Side-chain changes in a minibinder against a chemoreceptor zinc-binding domain-containing protein

The target was a chemoreceptor zinc-binding domain-containing protein from Nitrosomonadales, possibly a single domain of it: MEVDMALLAGVKDFFGFDAVRASRNDLNLLGAAEAHILWKARLGHHIEGNIREPLEHVLVGQSGFCQLGCWITGPELEAFRDMPEFEQLKEAHRQFHQFGGLIVEKLKVGERSAAREIFRNEYNQALRAIIQALTGINRHLHGG

The starting design was a minibinder of 74 residues: MEGLSPEERARRERLAEEAIARIRKAFRELLPDDESSLEILVELLRQRPPEEVQARAKNHERMLANWRRLTGQN

The two are predicted to dock like this:
């Protein structure tokens, strides 16, 4: 319990988890975009070796403590299910976590150049696609 | 909009743009060389009420401060 709670507390502090998960299930698409930007930054620092946290903390974040993932599979975005932006969001979010996990696996076996390649290409592209999709959904949600 | 003078609306927009500038600064520290993602994020921010954007700038700065502690960069 203590190890899991310490890891969850680290994820919570890093992403402002209380604002997204614990405060309610309100649809905070801007916060979701920010959280994924911070995940990319965190992995970037691990790739360059300039962060003191254990790499295992990033694995927990990639393993599904993402509020956006809960919204995608839950009812919160149901109204947008038929929008092209929702399909883009779903696929890009899947790719973001898939390639994030691959980066971590490469780092675990010392393949830093491979991790960096994925980070600059597939992972970056997935982040941009997430933000683009969230922008489109948010515009529709708020009429703008 | 309702009950706001042109001067008050302009002030709110200036404060929102100042907040976006703060967010740009924080983003560039976290993700140098990712200007395309930043510009897309700015597009999302400009869809939000100015008051929310101002609050997000404070959140970004708080998260950056926490990030510096976790990374030892102060």
């Amino acid at each position: 319990m203590e190890v899991d709670m310490a890891l969850l507390a680290g994820v919570k502090d890093f992403f402002g988890f209380d604002a997204v998960r614990a405060s309610r299930n309100d649809l905070n698409l801007l916060g979701a975009a920010e959280a994924h930007i911070l995940w990319k930054a965190r992995l970037g620092h691990h790739i360059e070796g300039n962060i003191r946290e254990p790499l295992e903390h990033v694995l927990v974040g990639q393993s599904g403590f993402c509020q956006l993932g809960c919204w995608i599979t839950g009812p919160e975005l149901e109204a947008f299910r038929d929008m092209p932006e929702f399909e883009q969001l779903k696929e890009a979010h899947r790719q973001f976590h898939q390639f994030g996990g691959l980066i971590v696996e490469k780092l675990k076996v010392g393949e830093r150049s491979a991790a960096r390649e994925i980070f600059r290409n597939e992972y970056n592209q997935a982040l941009r696609a997430i933000i683009q999709a969230l922008t489109g959904i948010n515009r529709h949600l708020h009429g703008g | 909009m309702e009950g706001l003078s042109p001067e008050e609306r302009a002030r709110r927009e200036r404060l929102a743009e100042e907040a976006i500038a703060r967010i740009r600064k924080a983003f560039r520290e976290l993700l140098p060389d990712d200007e395309s993602s930043l510009e897309i994020l700015v597009e999302l921010l400009r869809q939000r009420p100015p008051e929310e954007v101002q609050a997000r700038a404070k959140n970004h700065e708080r998260m950056l401060a926490n990030w510096r502690r976790l990374t030892g960069q102060n």

All structures and outcomes described here were predicted by computation, and none was tested experimentally.

The starting design served as the first template, the design on which a change was made and against which it was judged. With Leu30 changed to Ile in its first helix, the binder was predicted to bind about as well as before. The leucine had rested against target Leu38, whereas the isoleucine formed a hydrogen bond to target His45 through its backbone. The exchange appeared to be neutral, and the change was not kept.

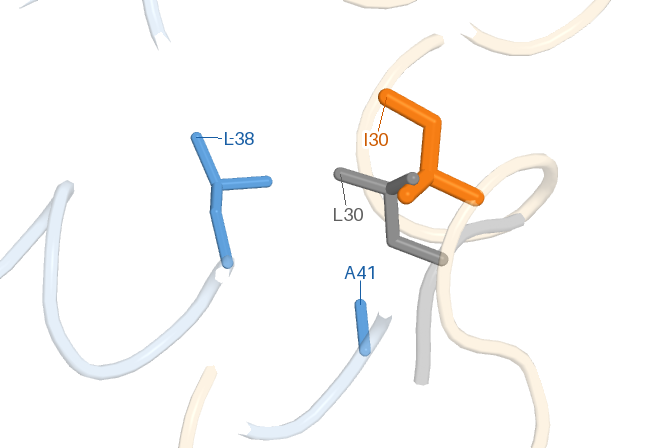
Binder Leu30 to Ile, with the old side chain in gray, the new one in orange, and target Leu38 and Ala41 in blue. Dashes in these pictures mark polar contacts in a single prediction; the text follows the consensus of the predictions, so the two can differ.

The binder bearing Ile40 to Trp was predicted to stick to the target less well than the template. In the second helix, Ile40 had lain against target Ile131 and Gln132, but with tryptophan the binding pose became uncertain. The bulky indole ring probably did not fit between the two helices, and isoleucine was retained.

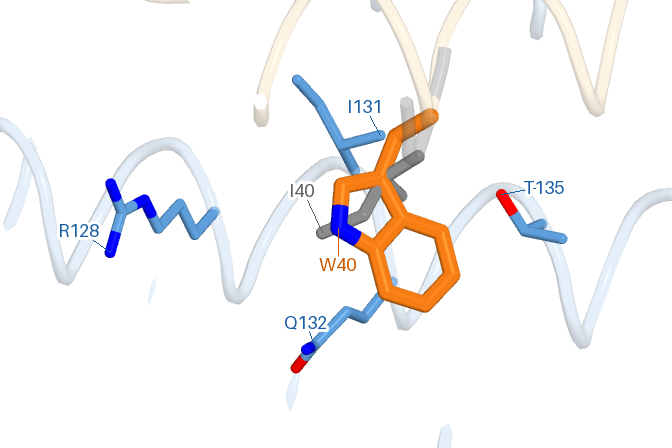
Binder Ile40 to Trp, shown with target Arg128, Ile131, Gln132 and Thr135.

Setting Glu43 to Gln against the template gave a tie in predicted binding. Glu43, in the second helix, had contacted target Thr135 and formed a salt bridge with target Arg139. The neutral glutamine only grazed Thr135, and binder Trp67 also lost contact with target Phe14. The salt bridge therefore seemed to contribute little, as is common for ion pairs exposed to water. The template was unchanged.

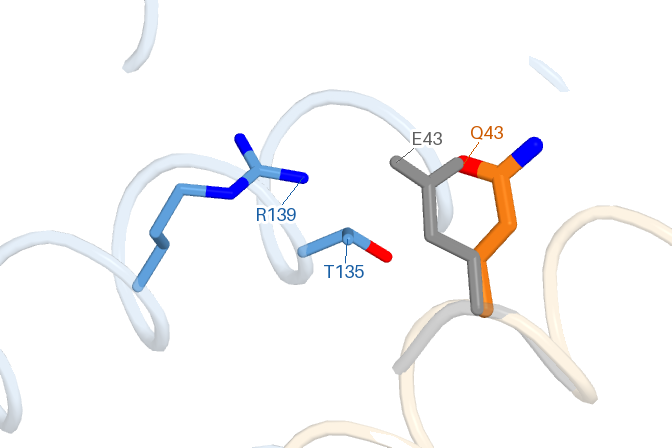
Binder Glu43 to Gln, shown with target Thr135 and Arg139.

Swapping Leu31 to Thr left a weaker binder in the prediction. From the loop after the first helix, Leu31 had reached target Ile37, Lys40 and Ala41, of which threonine kept only Ala41. Binder Arg48 also stopped resting against target His142. The shorter, more polar side chain probably covered too little of this largely nonpolar patch, and leucine stayed.

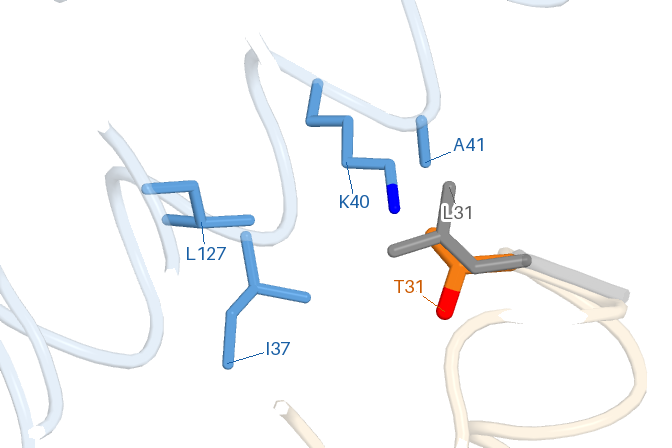
Binder Leu31 to Thr, shown with target Ile37, Lys40, Ala41 and Leu127.

Changing Arg48 to Leu may have rendered the binder less potent than the template, according to the prediction. Arg48, in the loop after the second helix, had made hydrogen bonds to target Asn138 and His142 and leaned on the histidine. The leucine variant could not be placed reliably. Leucine offers no side-chain hydrogen bonds and perhaps lacked the reach to compensate through packing. It was not adopted.

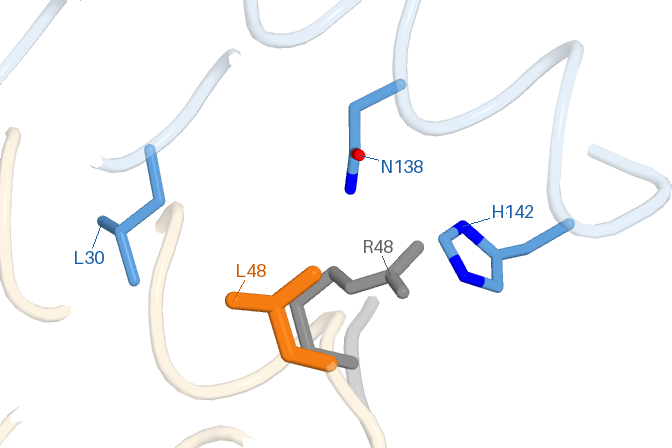
Binder Arg48 to Leu, shown with target Leu30, Asn138 and His142.

Ser37 to Asp yielded a binder expected to grip the target less firmly than the template. Ser37, in the second helix, had only brushed target Asn124, Leu127, Arg128 and Ile131, and the variant had no well-defined pose. A larger, charged group was plausibly costly to bury beside the target's leucine and isoleucine, even with an arginine nearby. Serine was retained.

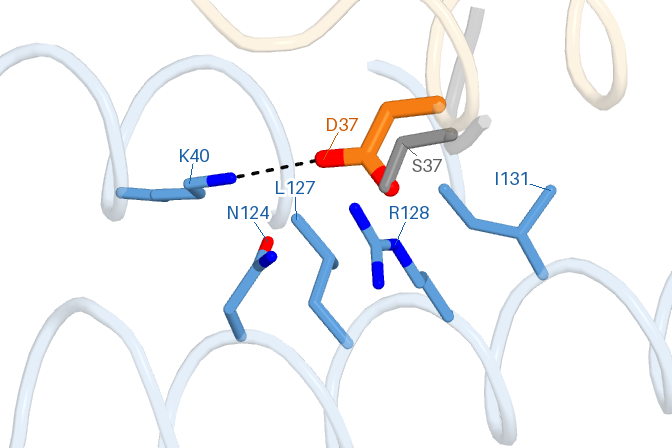
Binder Ser37 to Asp, shown with target Lys40, Asn124, Leu127, Arg128 and Ile131.

As for Leu44 to Val, the binder ended up with poorer predicted binding. Leu44 had extended from the second helix to target Leu30, Thr135 and Asn138, bridging two target helices. No dependable arrangement emerged with valine, which is shorter and less favorable in a helix. Either property could have accounted for the loss, and the template kept leucine.

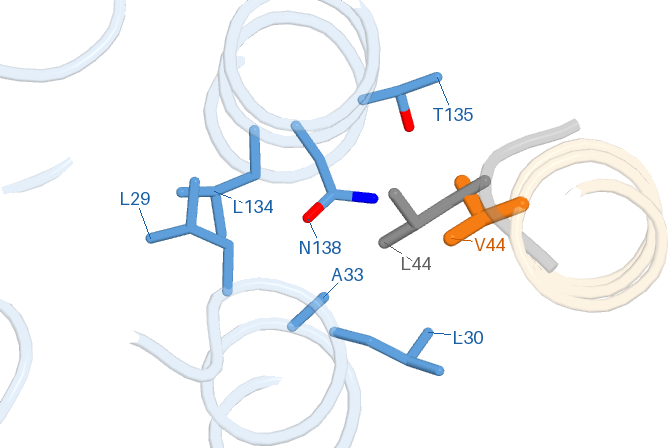
Binder Leu44 to Val, shown with target Leu29, Leu30, Ala33, Leu134, Thr135 and Asn138.

The binder carrying Gln47 to Tyr was computed to hold the target less well than the template. At the end of the second helix, Gln47 had formed hydrogen bonds to target Asn138 and the backbone of target Arg139, while also lying against that arginine. The tyrosine variant's placement was uncertain. A rigid ring probably could not reproduce the bonds of the flexible amide, and the change was dropped.

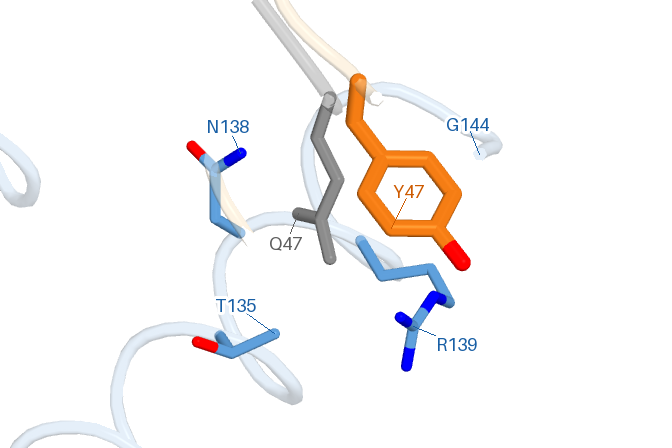
Binder Gln47 to Tyr, with the variant laid onto the template's pose, beside target Thr135, Asn138, Arg139 and Gly144.

Between Glu43 to Asn and the template, the advantage in predicted binding went to the template, which was retained. The glutamate's contacts with target Thr135 and Arg139 gave way to an unresolved pose. Because glutamine had been tolerated, loss of charge alone was an unlikely cause. Asparagine's shorter reach or lower helix propensity fitted both results better.

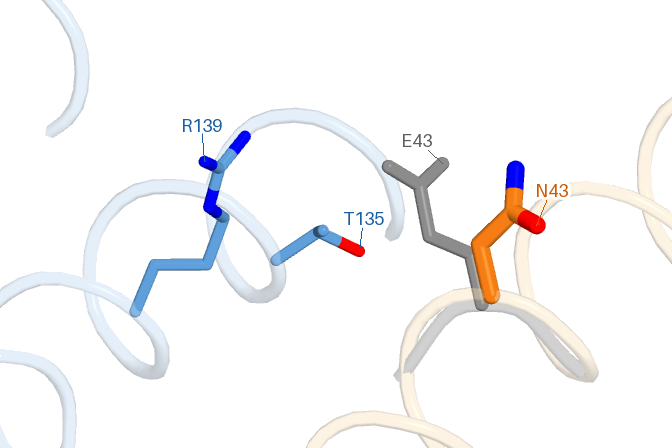
Binder Glu43 to Asn, shown with target Thr135 and Arg139.

With Ser36 to Glu and Arg48 to Phe swapped in together, the binder was predicted to bind much like the template. At the start of the second helix, Glu36 replaced a hydrogen bond to target Arg128 with a salt bridge. Phe48 gave up the arginine's hydrogen bonds to target Asn138 and His142 and settled against target Leu30 and Asn138. Binder Trp67 also gained contact with target Phe15. The two changes could have been individually neutral or could have offset each other, and the pair was not carried forward.

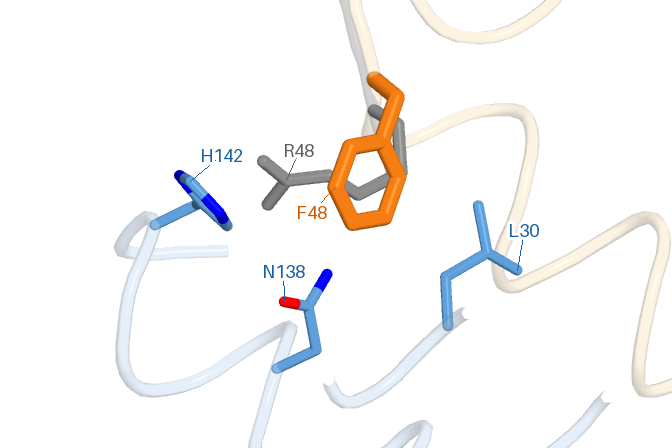
Binder Arg48 to Phe, shown with target Leu30, Asn138 and His142.

Leu70 to Arg together with Gly72 to Asp may have left the binder about as potent as the template, as modelled. In the third helix, Arg70 preserved the leucine's contact with target Phe14 and added hydrogen bonds to the backbone of target Asp13 and Phe14. In the following loop, Gly72 had skimmed target Arg52, while Asp72 found no consistent partner. Packing was lost between binder Arg48 and target His142, and between binder Thr71 and target Ile51. Gains and losses possibly balanced, and neither change was kept.

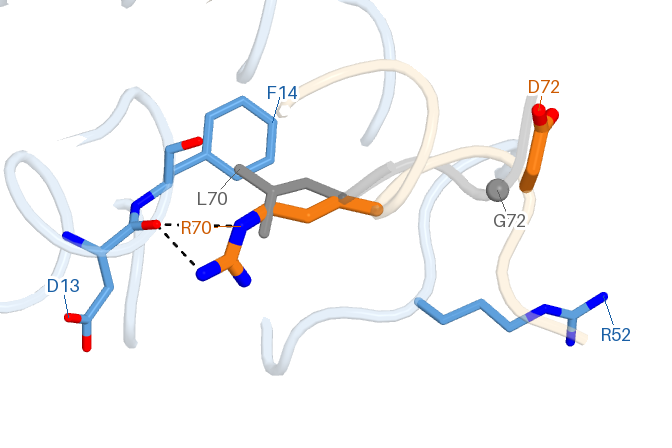
Binder Leu70 to Arg and Gly72 to Asp, shown with target Asp13, Phe14 and Arg52.

Ile40 to Ala yielded a binder predicted to grip the target more firmly than the template. Alanine kept the contact with target Ile131 and gave up that with target Gln132. New packing appeared elsewhere: binder Ser37 met target Leu127, binder Leu44 met target Leu134, and binder Arg48 met target Leu30. Together with the poorer result for tryptophan, this suggested that a small side chain let the second helix sit closer to the target. This variant became the template.

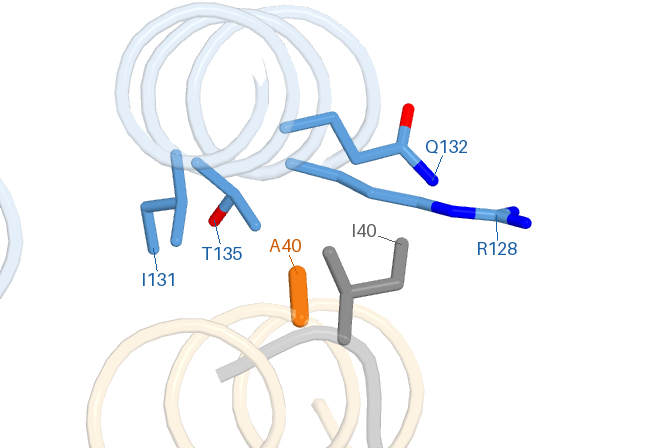
Binder Ile40 to Ala, shown with target Arg128, Ile131, Gln132 and Thr135.

As for Ser36 to Lys, predicted binding ended up about where it had been. In the new template, Ser36 had made a hydrogen bond to target Asn124 and touched target Arg128, and lysine kept only the latter contact. Binder Trp67 regained target Phe14, while binder Leu44 lost target Leu134. Position 36 appeared tolerant, even of a positive charge beside an arginine, and serine remained.

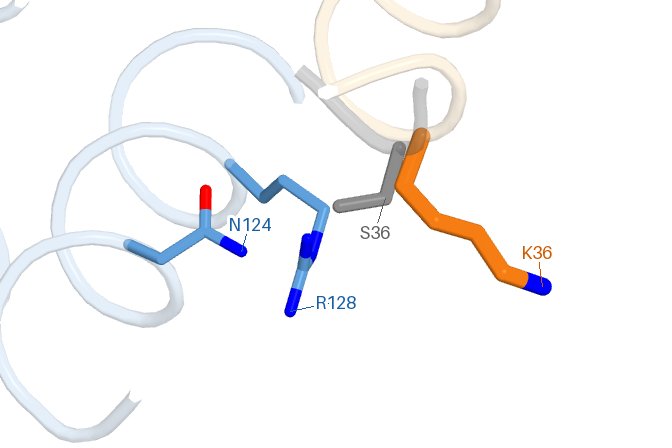
Binder Ser36 to Lys, shown with target Asn124 and Arg128.

The binder bearing Glu52 to Tyr was expected to stick less well than the template. Glu52, early in the third helix, had rested on target Leu30, whereas tyrosine made no lasting contact with the target. Binder Ser36 gained a hydrogen bond to target Arg128, but binder Arg48 lost both its contact with target Leu30 and its hydrogen bond to target Asn138. The ring may have disturbed the neighboring loop, and it was not adopted.

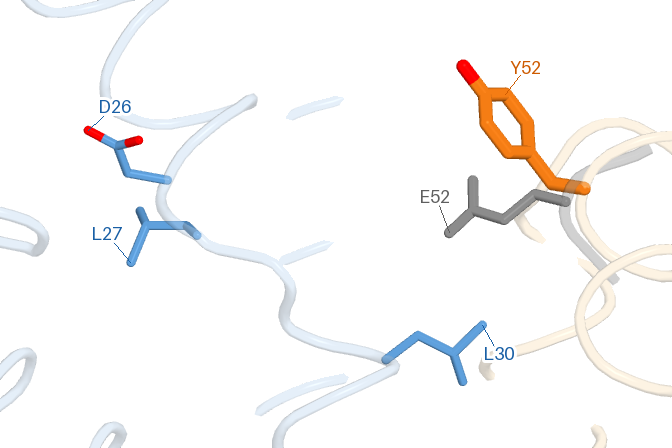
Binder Glu52 to Tyr, shown with target Asp26, Leu27 and Leu30.

When Arg56 to Gln and Trp67 to Glu were jointly set against the template, a large advantage in predicted binding went to the variant. Both positions lay in the third helix. Gln56 still touched target Leu30 but lost the arginine's packing and salt bridge with target Glu34. Trp67 had lain against target Ala41, Arg42, His45 and Ile51. Glu67 contacted target Leu38, Arg42 and His45, preserved the hydrogen bond to His45, and added a salt bridge to Arg42.

Elsewhere, binder Asp34 gained contact with target Asn124, and binder Ser37 gained a hydrogen bond to the backbone of target Arg128. Binder Asn59 replaced binder His60 as a hydrogen-bond partner of target Glu34, and binder Gln47 no longer rested on target Arg139. A carboxylate plausibly suited the arginine and histidine facing position 67, although this variant alone could not separate the two changes. Both entered the template.

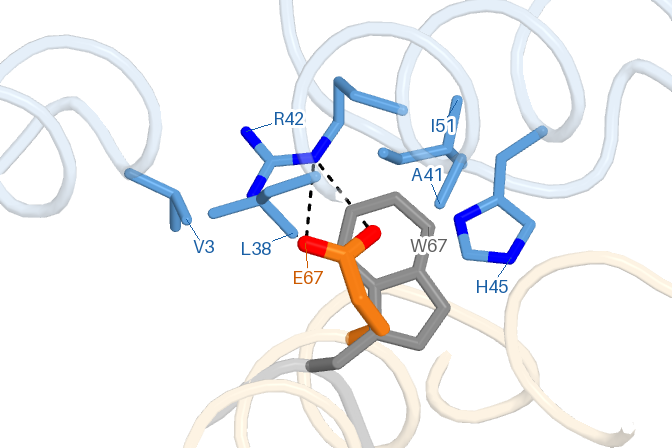
Binder Trp67 to Glu, shown with target Leu38, Ala41, Arg42, His45 and Ile51.

Swapping Gln56 back to Arg gave a binder computed to bind much like the template. Arginine kept the contact with target Leu30 and restored the salt bridge to target Glu34. Binder His60 recovered its hydrogen bond to Glu34 as binder Asn59 lost its packing there, and binder Gln47 again rested on target Arg139. Since the reversal made little difference, the preceding gain was attributable mainly to Glu67. The template kept Gln56.

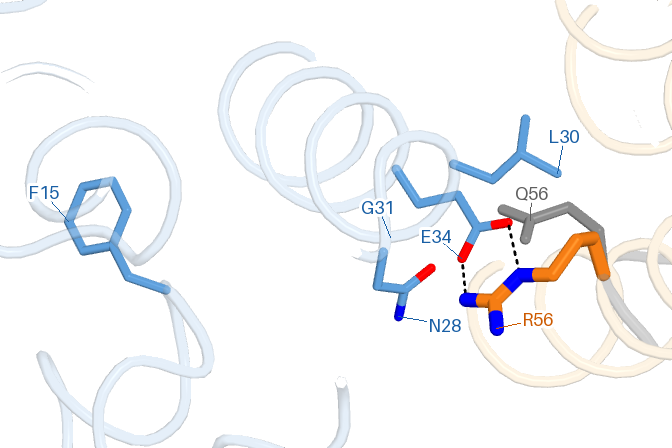
Binder Gln56 to Arg, shown with target Phe15, Asn28, Leu30, Gly31 and Glu34.

Arg48 to Phe, made on its own, may have rendered the binder more potent than the template, according to the prediction. Phenylalanine lay against target Leu30 and Asn138, forgoing the arginine's hydrogen bonds to target Asn138 and His142. Binder Leu44 exchanged contact with target Asn138 for target Ile131, binder Gln47 gained a hydrogen bond to the backbone of target Thr135, and binder Glu52 lost target Leu30. The change was adopted.

A broad, flat ring probably covered this surface better than arginine, and the poorer result for leucine suggested that nonpolar character alone was insufficient. However, leucine had been tried only on the starting design, where phenylalanine paired with Glu36 had merely tied. That tie could have reflected either the accompanying change or the different template.

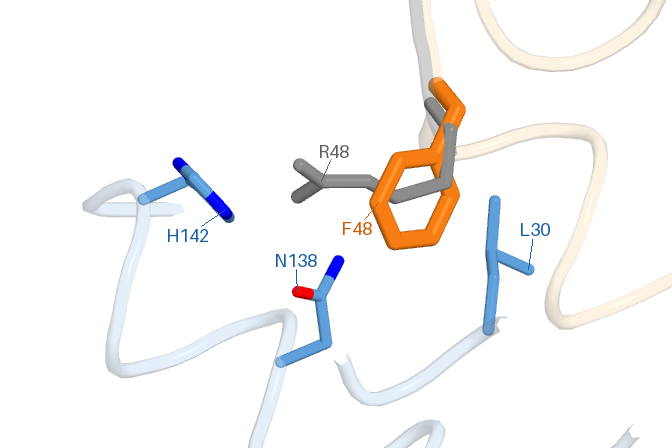
Binder Arg48 to Phe, shown with target Leu30, Asn138 and His142.

The best design overall combined Ile40 to Ala, Arg48 to Phe, Arg56 to Gln and Trp67 to Glu. It had a confidently modelled interface and was predicted to bind far better than the starting design.

Its sequence was: MEGLSPEERARRERLAEEAIARIRKAFRELLPDDESSLEALVELLRQFPPEEVQAQAKNHERMLANERRLTGQN

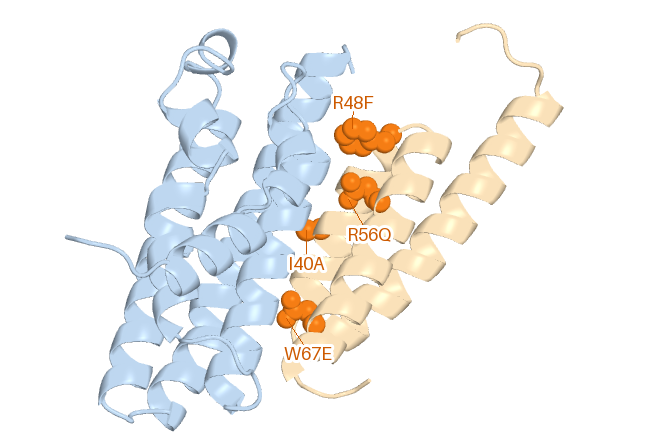
The whole final complex, with the target in pale blue, the binder in pale orange, and the side chains that differ from the start as orange spheres.

Taken together, the predictions favored a binder with close nonpolar packing against this target's helices. Leucine was preferred at binder position 31, against target Lys40 and Ala41, and at position 44, against target Leu30, Ile131, Leu134 and Thr135. Small residues suited the stretch facing target Leu127 to Ile131, namely serine at binder position 37 and alanine at 40. In the final setting, position 48 favored an aromatic ring beside target Leu30 and Asn138. The polar residues with the clearest support were binder Gln47, hydrogen-bonded to target Asn138 and nearby backbone, and binder Glu67, paired with target Arg42 and His45.

Binder positions 30, 36 and 56 tolerated the alternatives tried, as did 70 and 72 when changed together, and position 43 accepted glutamate or glutamine. Salt bridges to target Glu34 and Arg139 appeared dispensable. Within the binder, the predictions disfavored bulk at 40, aspartate at 37, shorter side chains at 31, 43 and 44, leucine at 48, and tyrosine at 47 or 52.